# Antibody variants against a Clostridium DUF2922 protein

The target is a DUF2922 domain-containing protein from Clostridium: MIERTARMAFKDVAGKKTNLTIKDVKQDVLDADISALMNSVITNKLLQTESGDLIEMLEAHVITKETKKVDL

The starting antibody Fv, numbered sequentially along each chain: VH: EVQLVQSGAEVKKPGESLKISCKGSGYDFSKYMMGWVRQMPGKGLEWMGDIVEYFSLITYSEKFKVQVTISADKSISTAYLQWSSLKASDTAMYYCARHNNSLLNLINLGFAYWGQGTLVTVSS VL: DIVMTQTPLSLSVTPGQPASISCRSSQSLLYSGGYTPVHWYLQKPGQSPQLLIYKVSNRASGVPDRFSGSGSGTDFTLKISRVEAEDVGVYYCSQRRGFTTTFGQGTKVEIK

All structures here are predicted, and every binding outcome is computed from them rather than measured.

## The light-chain loops

What is the expected affinity change with glutamate in place of light-chain Phe99, in CDR-L3? A decrease. An aromatic ring gives way to a negative charge, but neither design docks convincingly, so contacts cannot explain the loss. The starting design remains the parent, the best so far on which each trial builds.

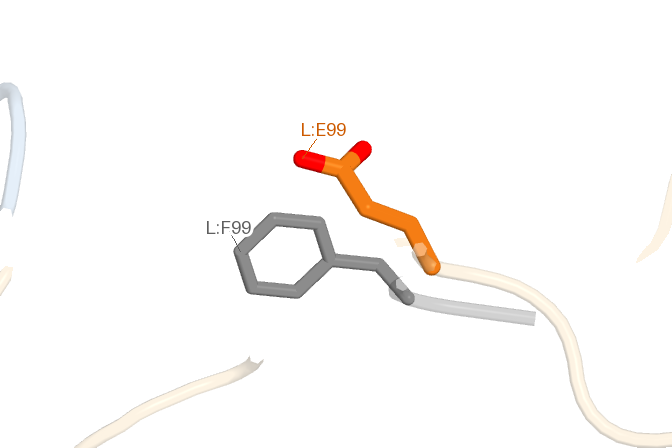
Glutamate (orange) in place of light-chain Phe99 (gray), with the old binder overlaid on the new pose and no target residue (blue in other close-ups) near enough to draw. Dashes in these pictures mark polar contacts in a single prediction; only those that persist from model to model count as bonds in the text.

Briefly, what does arginine in place of light-chain Ser32, in CDR-L1, do for predicted binding? Very little. The long, positive side chain leaves the binding mode uncertain, and serine stays.

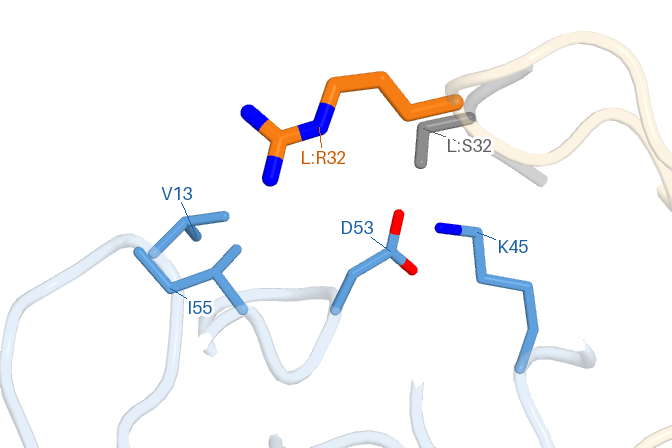
Arginine in place of light-chain Ser32, with target Val13, Lys45, Asp53 and Ile55.

True or false: aspartate in place of light-chain Ser32 strengthens predicted binding. False; it weakens it. Negative charge seems less welcome here than positive, though without a reliable pose we cannot name a cause.

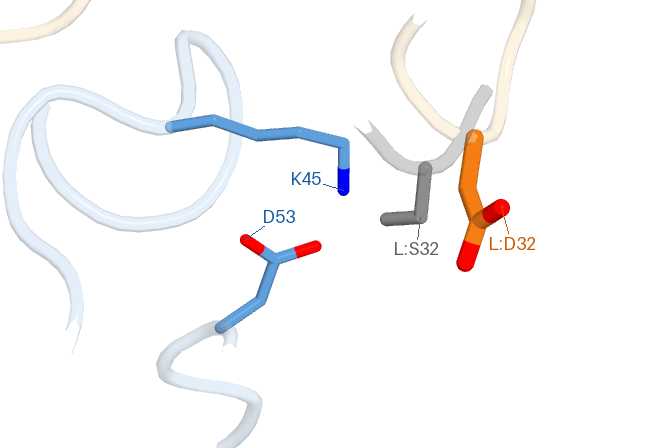
Aspartate in place of light-chain Ser32, with target Lys45 and Asp53.

## The CDR-H3 loop

Can we put leucine in place of heavy-chain Ile107 without expecting to lose binding? Yes, binding is predicted to hold steady. Moving a hydrophobic branch leaves the docking unresolved, and the substitution is not kept.

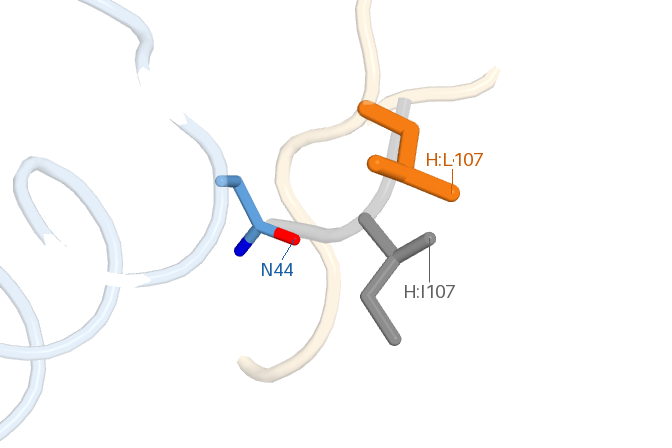
Leucine in place of heavy-chain Ile107, with target Asn44.

What happens to modelled affinity with glycine in place of heavy-chain Leu106? It rises. The complex now settles into a definite pose, with the Gly106 backbone hydrogen-bonded to Asn44 on a target helix. Removing leucine's bulk, or gaining glycine's flexibility, may let the loop approach that helix. This variant becomes the parent.

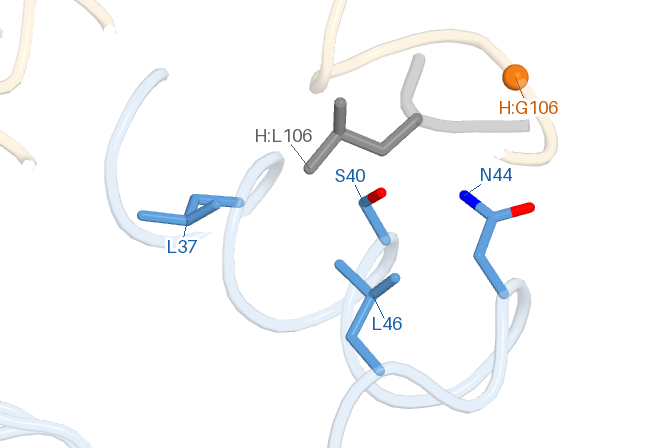
Glycine in place of heavy-chain Leu106, with target Leu37, Ser40, Asn44 and Leu46.

## The CDR-H2 loop

What affinity change should we expect from aspartate in place of heavy-chain Glu53? None to speak of. The shorter acid keeps the salt bridge to target Lys26 and adds a backbone hydrogen bond to it, while heavy-chain Lys74 pairs with target Asp28. These extra contacts bring no clear benefit, and glutamate stays.

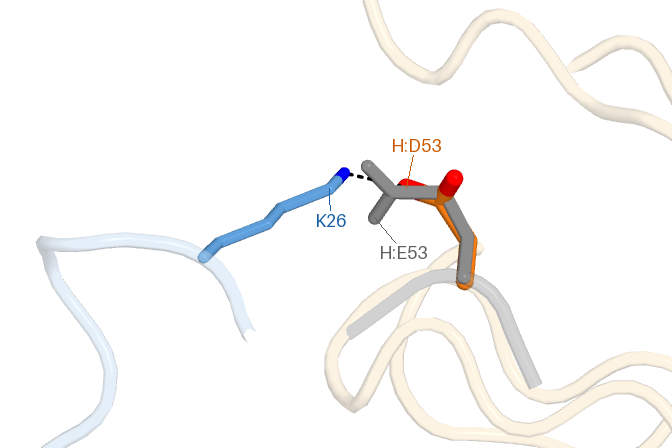
Aspartate in place of heavy-chain Glu53, with target Lys26.

And valine in place of heavy-chain Phe55? It severely impairs predicted binding. The parent's ring rests against target Val29, Asp33 and Leu37, a largely hydrophobic patch. Valine is probably too small to cover it, and the variant has no dependable pose.

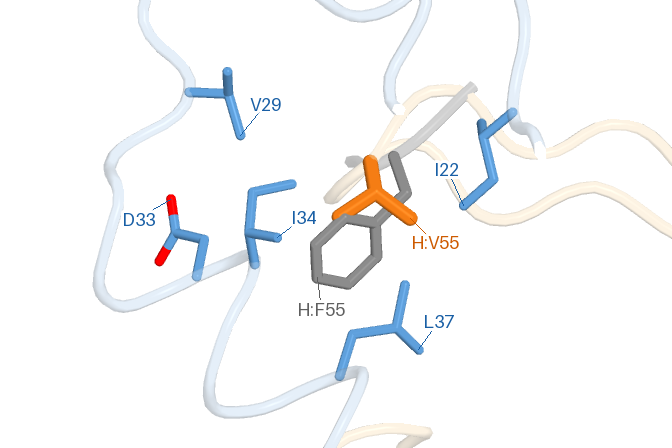
Valine in place of heavy-chain Phe55, with target Ile22, Val29, Asp33, Ile34 and Leu37.

True or false: isoleucine in place of heavy-chain Phe55 strengthens modelled binding. False; binding weakens, though less than with valine. Docking again becomes uncertain. The extra carbon may recover some hydrophobic surface, but a branched chain seems a poor substitute for a flat ring.

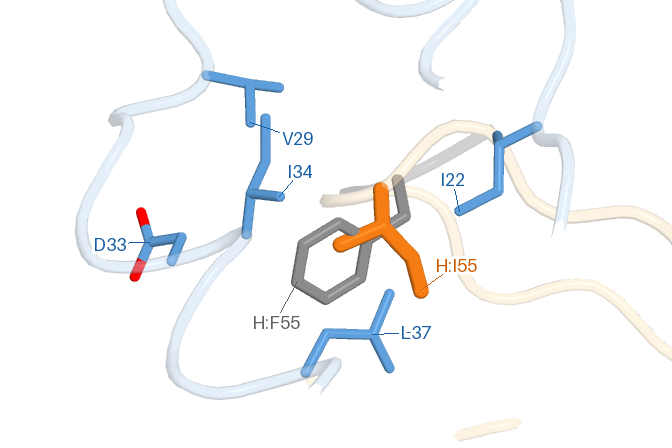
Isoleucine in place of heavy-chain Phe55, overlaid on the parent's pose near target Val29, Asp33 and Leu37.

Can we order tyrosine in place of heavy-chain Phe55 without worry? No, predicted binding drops sharply, and the defined pose is lost. Tyrosine adds only a hydroxyl, which may crowd the patch or be buried without a partner. An aromatic ring alone is evidently not enough, and phenylalanine stays.

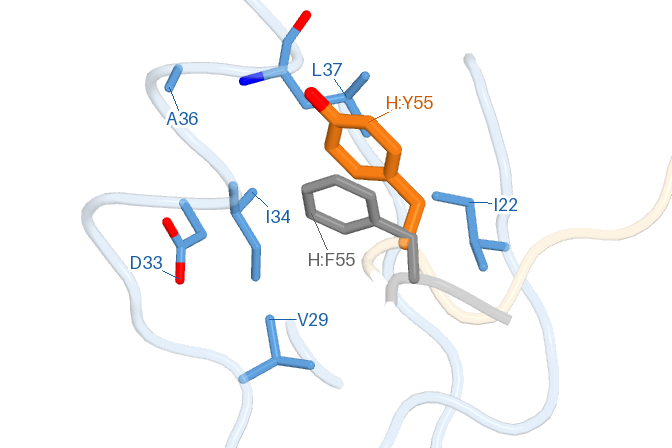
Tyrosine in place of heavy-chain Phe55, overlaid on the parent's pose near target Val29, Asp33, Ala36 and Leu37.

## CDR-L1 and CDR-L3 against the target's loops

What happens to computed affinity with phenylalanine in place of light-chain Ser32? It falls. In the current parent, serine hydrogen-bonds to target Asp53. Phenylalanine's ring cannot make that bond, which may be why the variant finds no clear placement. Serine stays.

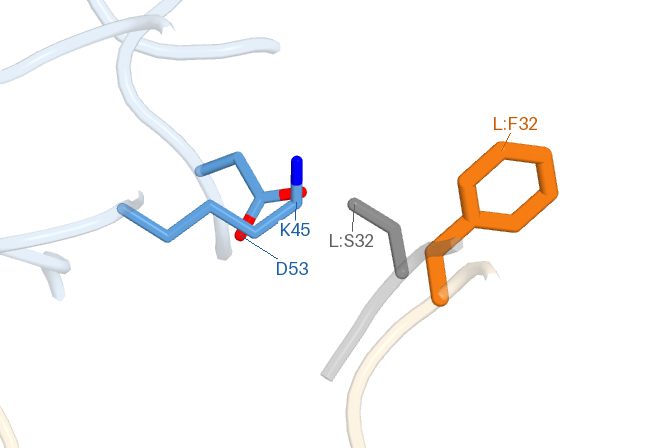
Phenylalanine in place of light-chain Ser32, overlaid on the parent's pose near target Lys45 and Asp53.

What is the expected affinity change with valine in place of light-chain Phe99? A decrease, so the parent stands. Phenylalanine lies against target Leu20, Leu46 and Leu47, whereas the valine variant docks unreliably. Together with the glutamate trial, this suggests a need for both size and hydrophobicity.

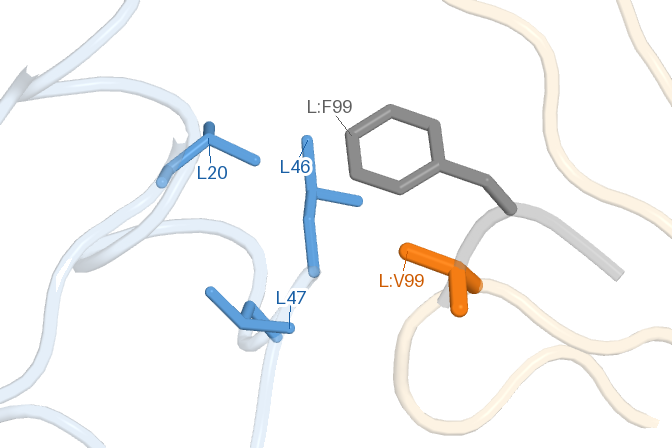
Valine in place of light-chain Phe99, with target Leu20, Leu46 and Leu47.

## Along CDR-H2 and CDR-H3

In short, how does asparagine in place of heavy-chain Tyr54 affect predicted binding? It impairs it greatly. Tyrosine both leans on target Asp33 and hydrogen-bonds to it. Asparagine can form hydrogen bonds too, but probably lacks the reach and surface, and no convincing pose remains. Tyrosine is retained.

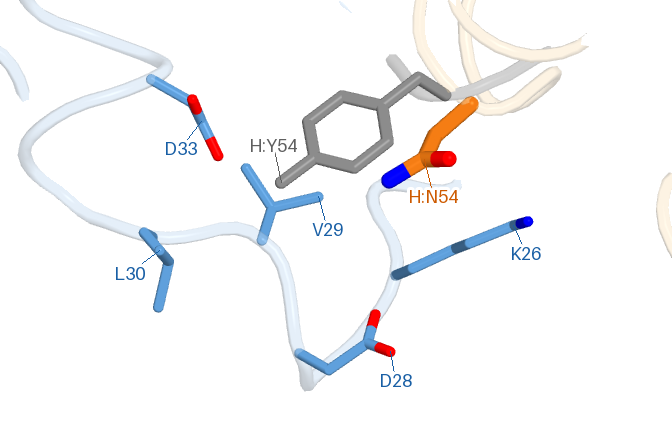
Asparagine in place of heavy-chain Tyr54, overlaid on the parent's pose near target Val29, Leu30 and Asp33.

True or false: arginine in place of heavy-chain Ser56 strengthens predicted binding. False; it is essentially unchanged. Both residues touch target Asp24 and hydrogen-bond to its backbone. The added charge forms no salt bridge despite the nearby acid, and serine stays.

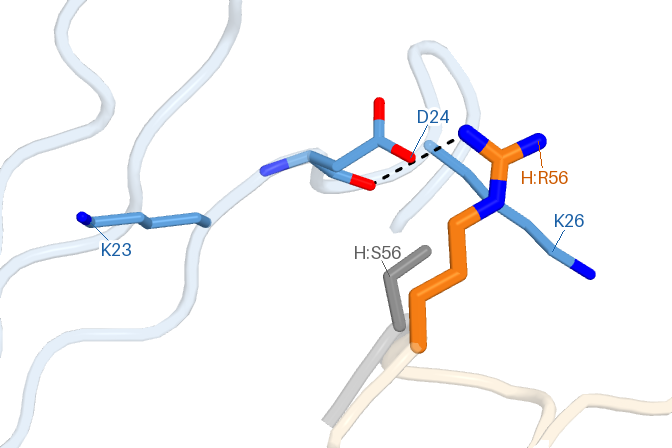
Arginine in place of heavy-chain Ser56, with target Lys23, Asp24 and Lys26.

Can we safely put leucine in place of heavy-chain Ile107, now that its neighbour is glycine? Yes, modelled binding holds steady. Isoleucine's backbone hydrogen bond to target Asn44 gives way to packing against that residue, apparently an even trade. The parent is unchanged.

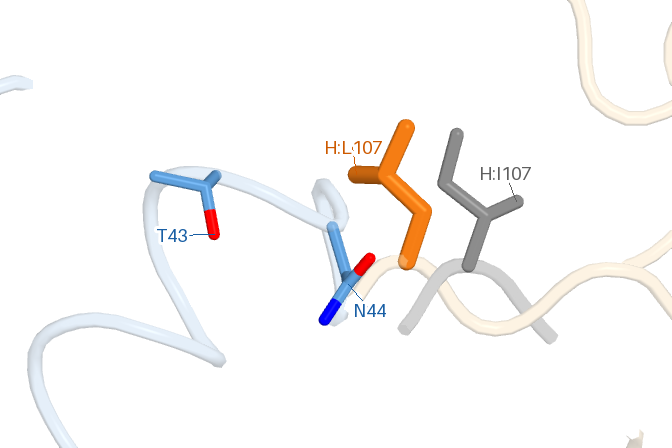
Leucine in place of heavy-chain Ile107, with target Thr43 and Asn44.

## Around target Asn44 and Lys45

What happens to predicted affinity with aspartate in place of light-chain Gly33, in CDR-L1? It rises. Glycine makes no consistent contact, whereas aspartate forms a salt bridge with target Lys45. That attraction seems to outweigh any repulsion from nearby target Asp53, and this variant becomes the parent.

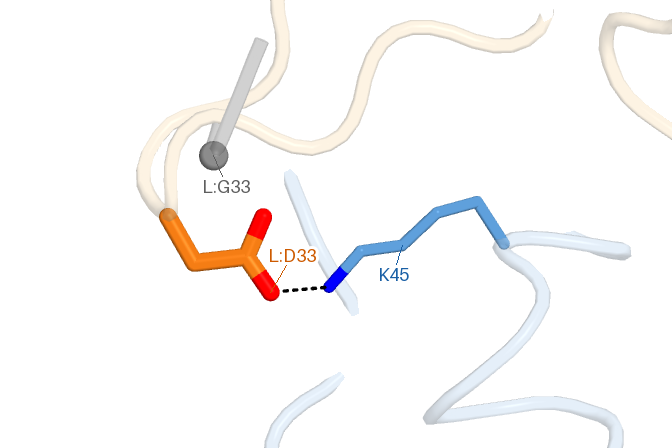
Aspartate in place of light-chain Gly33, with target Lys45.

What affinity change do we expect from leucine in place of heavy-chain Asn108, in CDR-H3? A large increase. The backbone hydrogen bond to target Asn44 persists, and leucine now also packs against that residue. Light-chain Arg96 gains a hydrogen bond to the same asparagine's backbone, suggesting that the nonpolar side chain helps both chains seat more snugly. The substitution is carried forward.

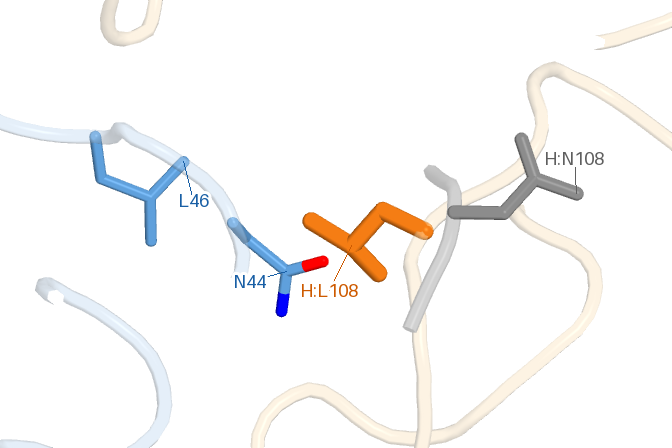
Leucine in place of heavy-chain Asn108, with target Asn44 and Leu46.

Briefly, what does asparagine in place of light-chain Asp33 do to predicted binding? Nothing appreciable. The salt bridge with target Lys45 gives way to packing against it and a hydrogen bond to the backbone of target Thr43. Light-chain Tyr31 loses its contacts with target Gln48, but light-chain Gly98 gains a backbone hydrogen bond there, and light-chain Ser32 presses against target Asp53. These changes appear to balance, and aspartate stays.

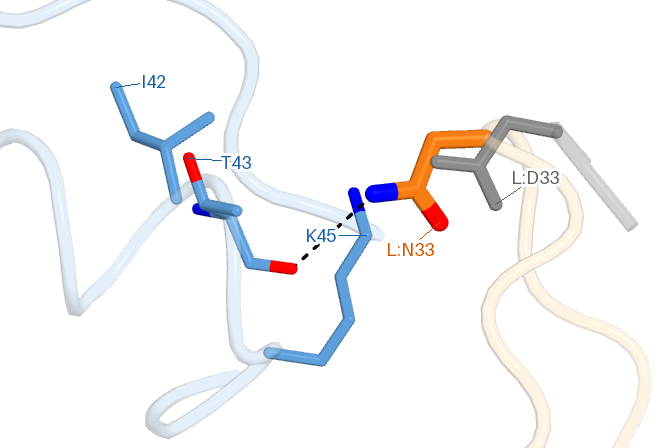
Asparagine in place of light-chain Asp33, with target Ile42, Thr43 and Lys45.

## The whole interface

The best design carries heavy-chain Gly106 and Leu108 with light-chain Asp33, and is predicted to bind far better than the start: VH: EVQLVQSGAEVKKPGESLKISCKGSGYDFSKYMMGWVRQMPGKGLEWMGDIVEYFSLITYSEKFKVQVTISADKSISTAYLQWSSLKASDTAMYYCARHNNSLLNGILLGFAYWGQGTLVTVSS VL: DIVMTQTPLSLSVTPGQPASISCRSSQSLLYSDGYTPVHWYLQKPGQSPQLLIYKVSNRASGVPDRFSGSGSGTDFTLKISRVEAEDVGVYYCSQRRGFTTTFGQGTKVEIK

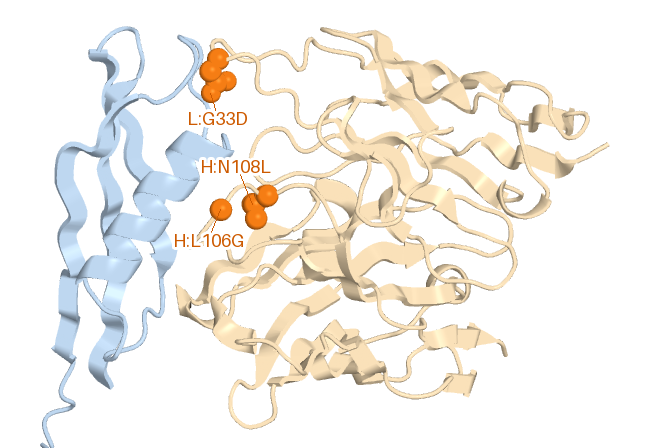
The final complex, with the target pale blue, the binder pale orange and side chains that differ from the start as orange spheres.

So what does this target want? In CDR-H2, the predictions favor heavy-chain Phe55 against target Val29, Ile34 and Leu37, and heavy-chain Tyr54 bonded to target Asp33. Either acid at heavy-chain position 53 pairs with target Lys26, and position 56 accepts serine or arginine.

In CDR-H3, they favor glycine at heavy-chain position 106 and leucine at 108, both engaging target Asn44, with isoleucine or leucine between them. Heavy-chain Leu103 and Leu104 also contact target Leu37, though no trial tests them.

On the light chain, they favor phenylalanine at 99 against target Leu46, serine at 32 bonded to target Asp53, and aspartate or asparagine at 33 beside target Lys45, where charge appears optional.

The predictions argue against smaller or hydroxyl-bearing replacements for heavy-chain Phe55, a short amide for heavy-chain Tyr54, a small or acidic residue for light-chain Phe99, and aspartate or phenylalanine for light-chain Ser32.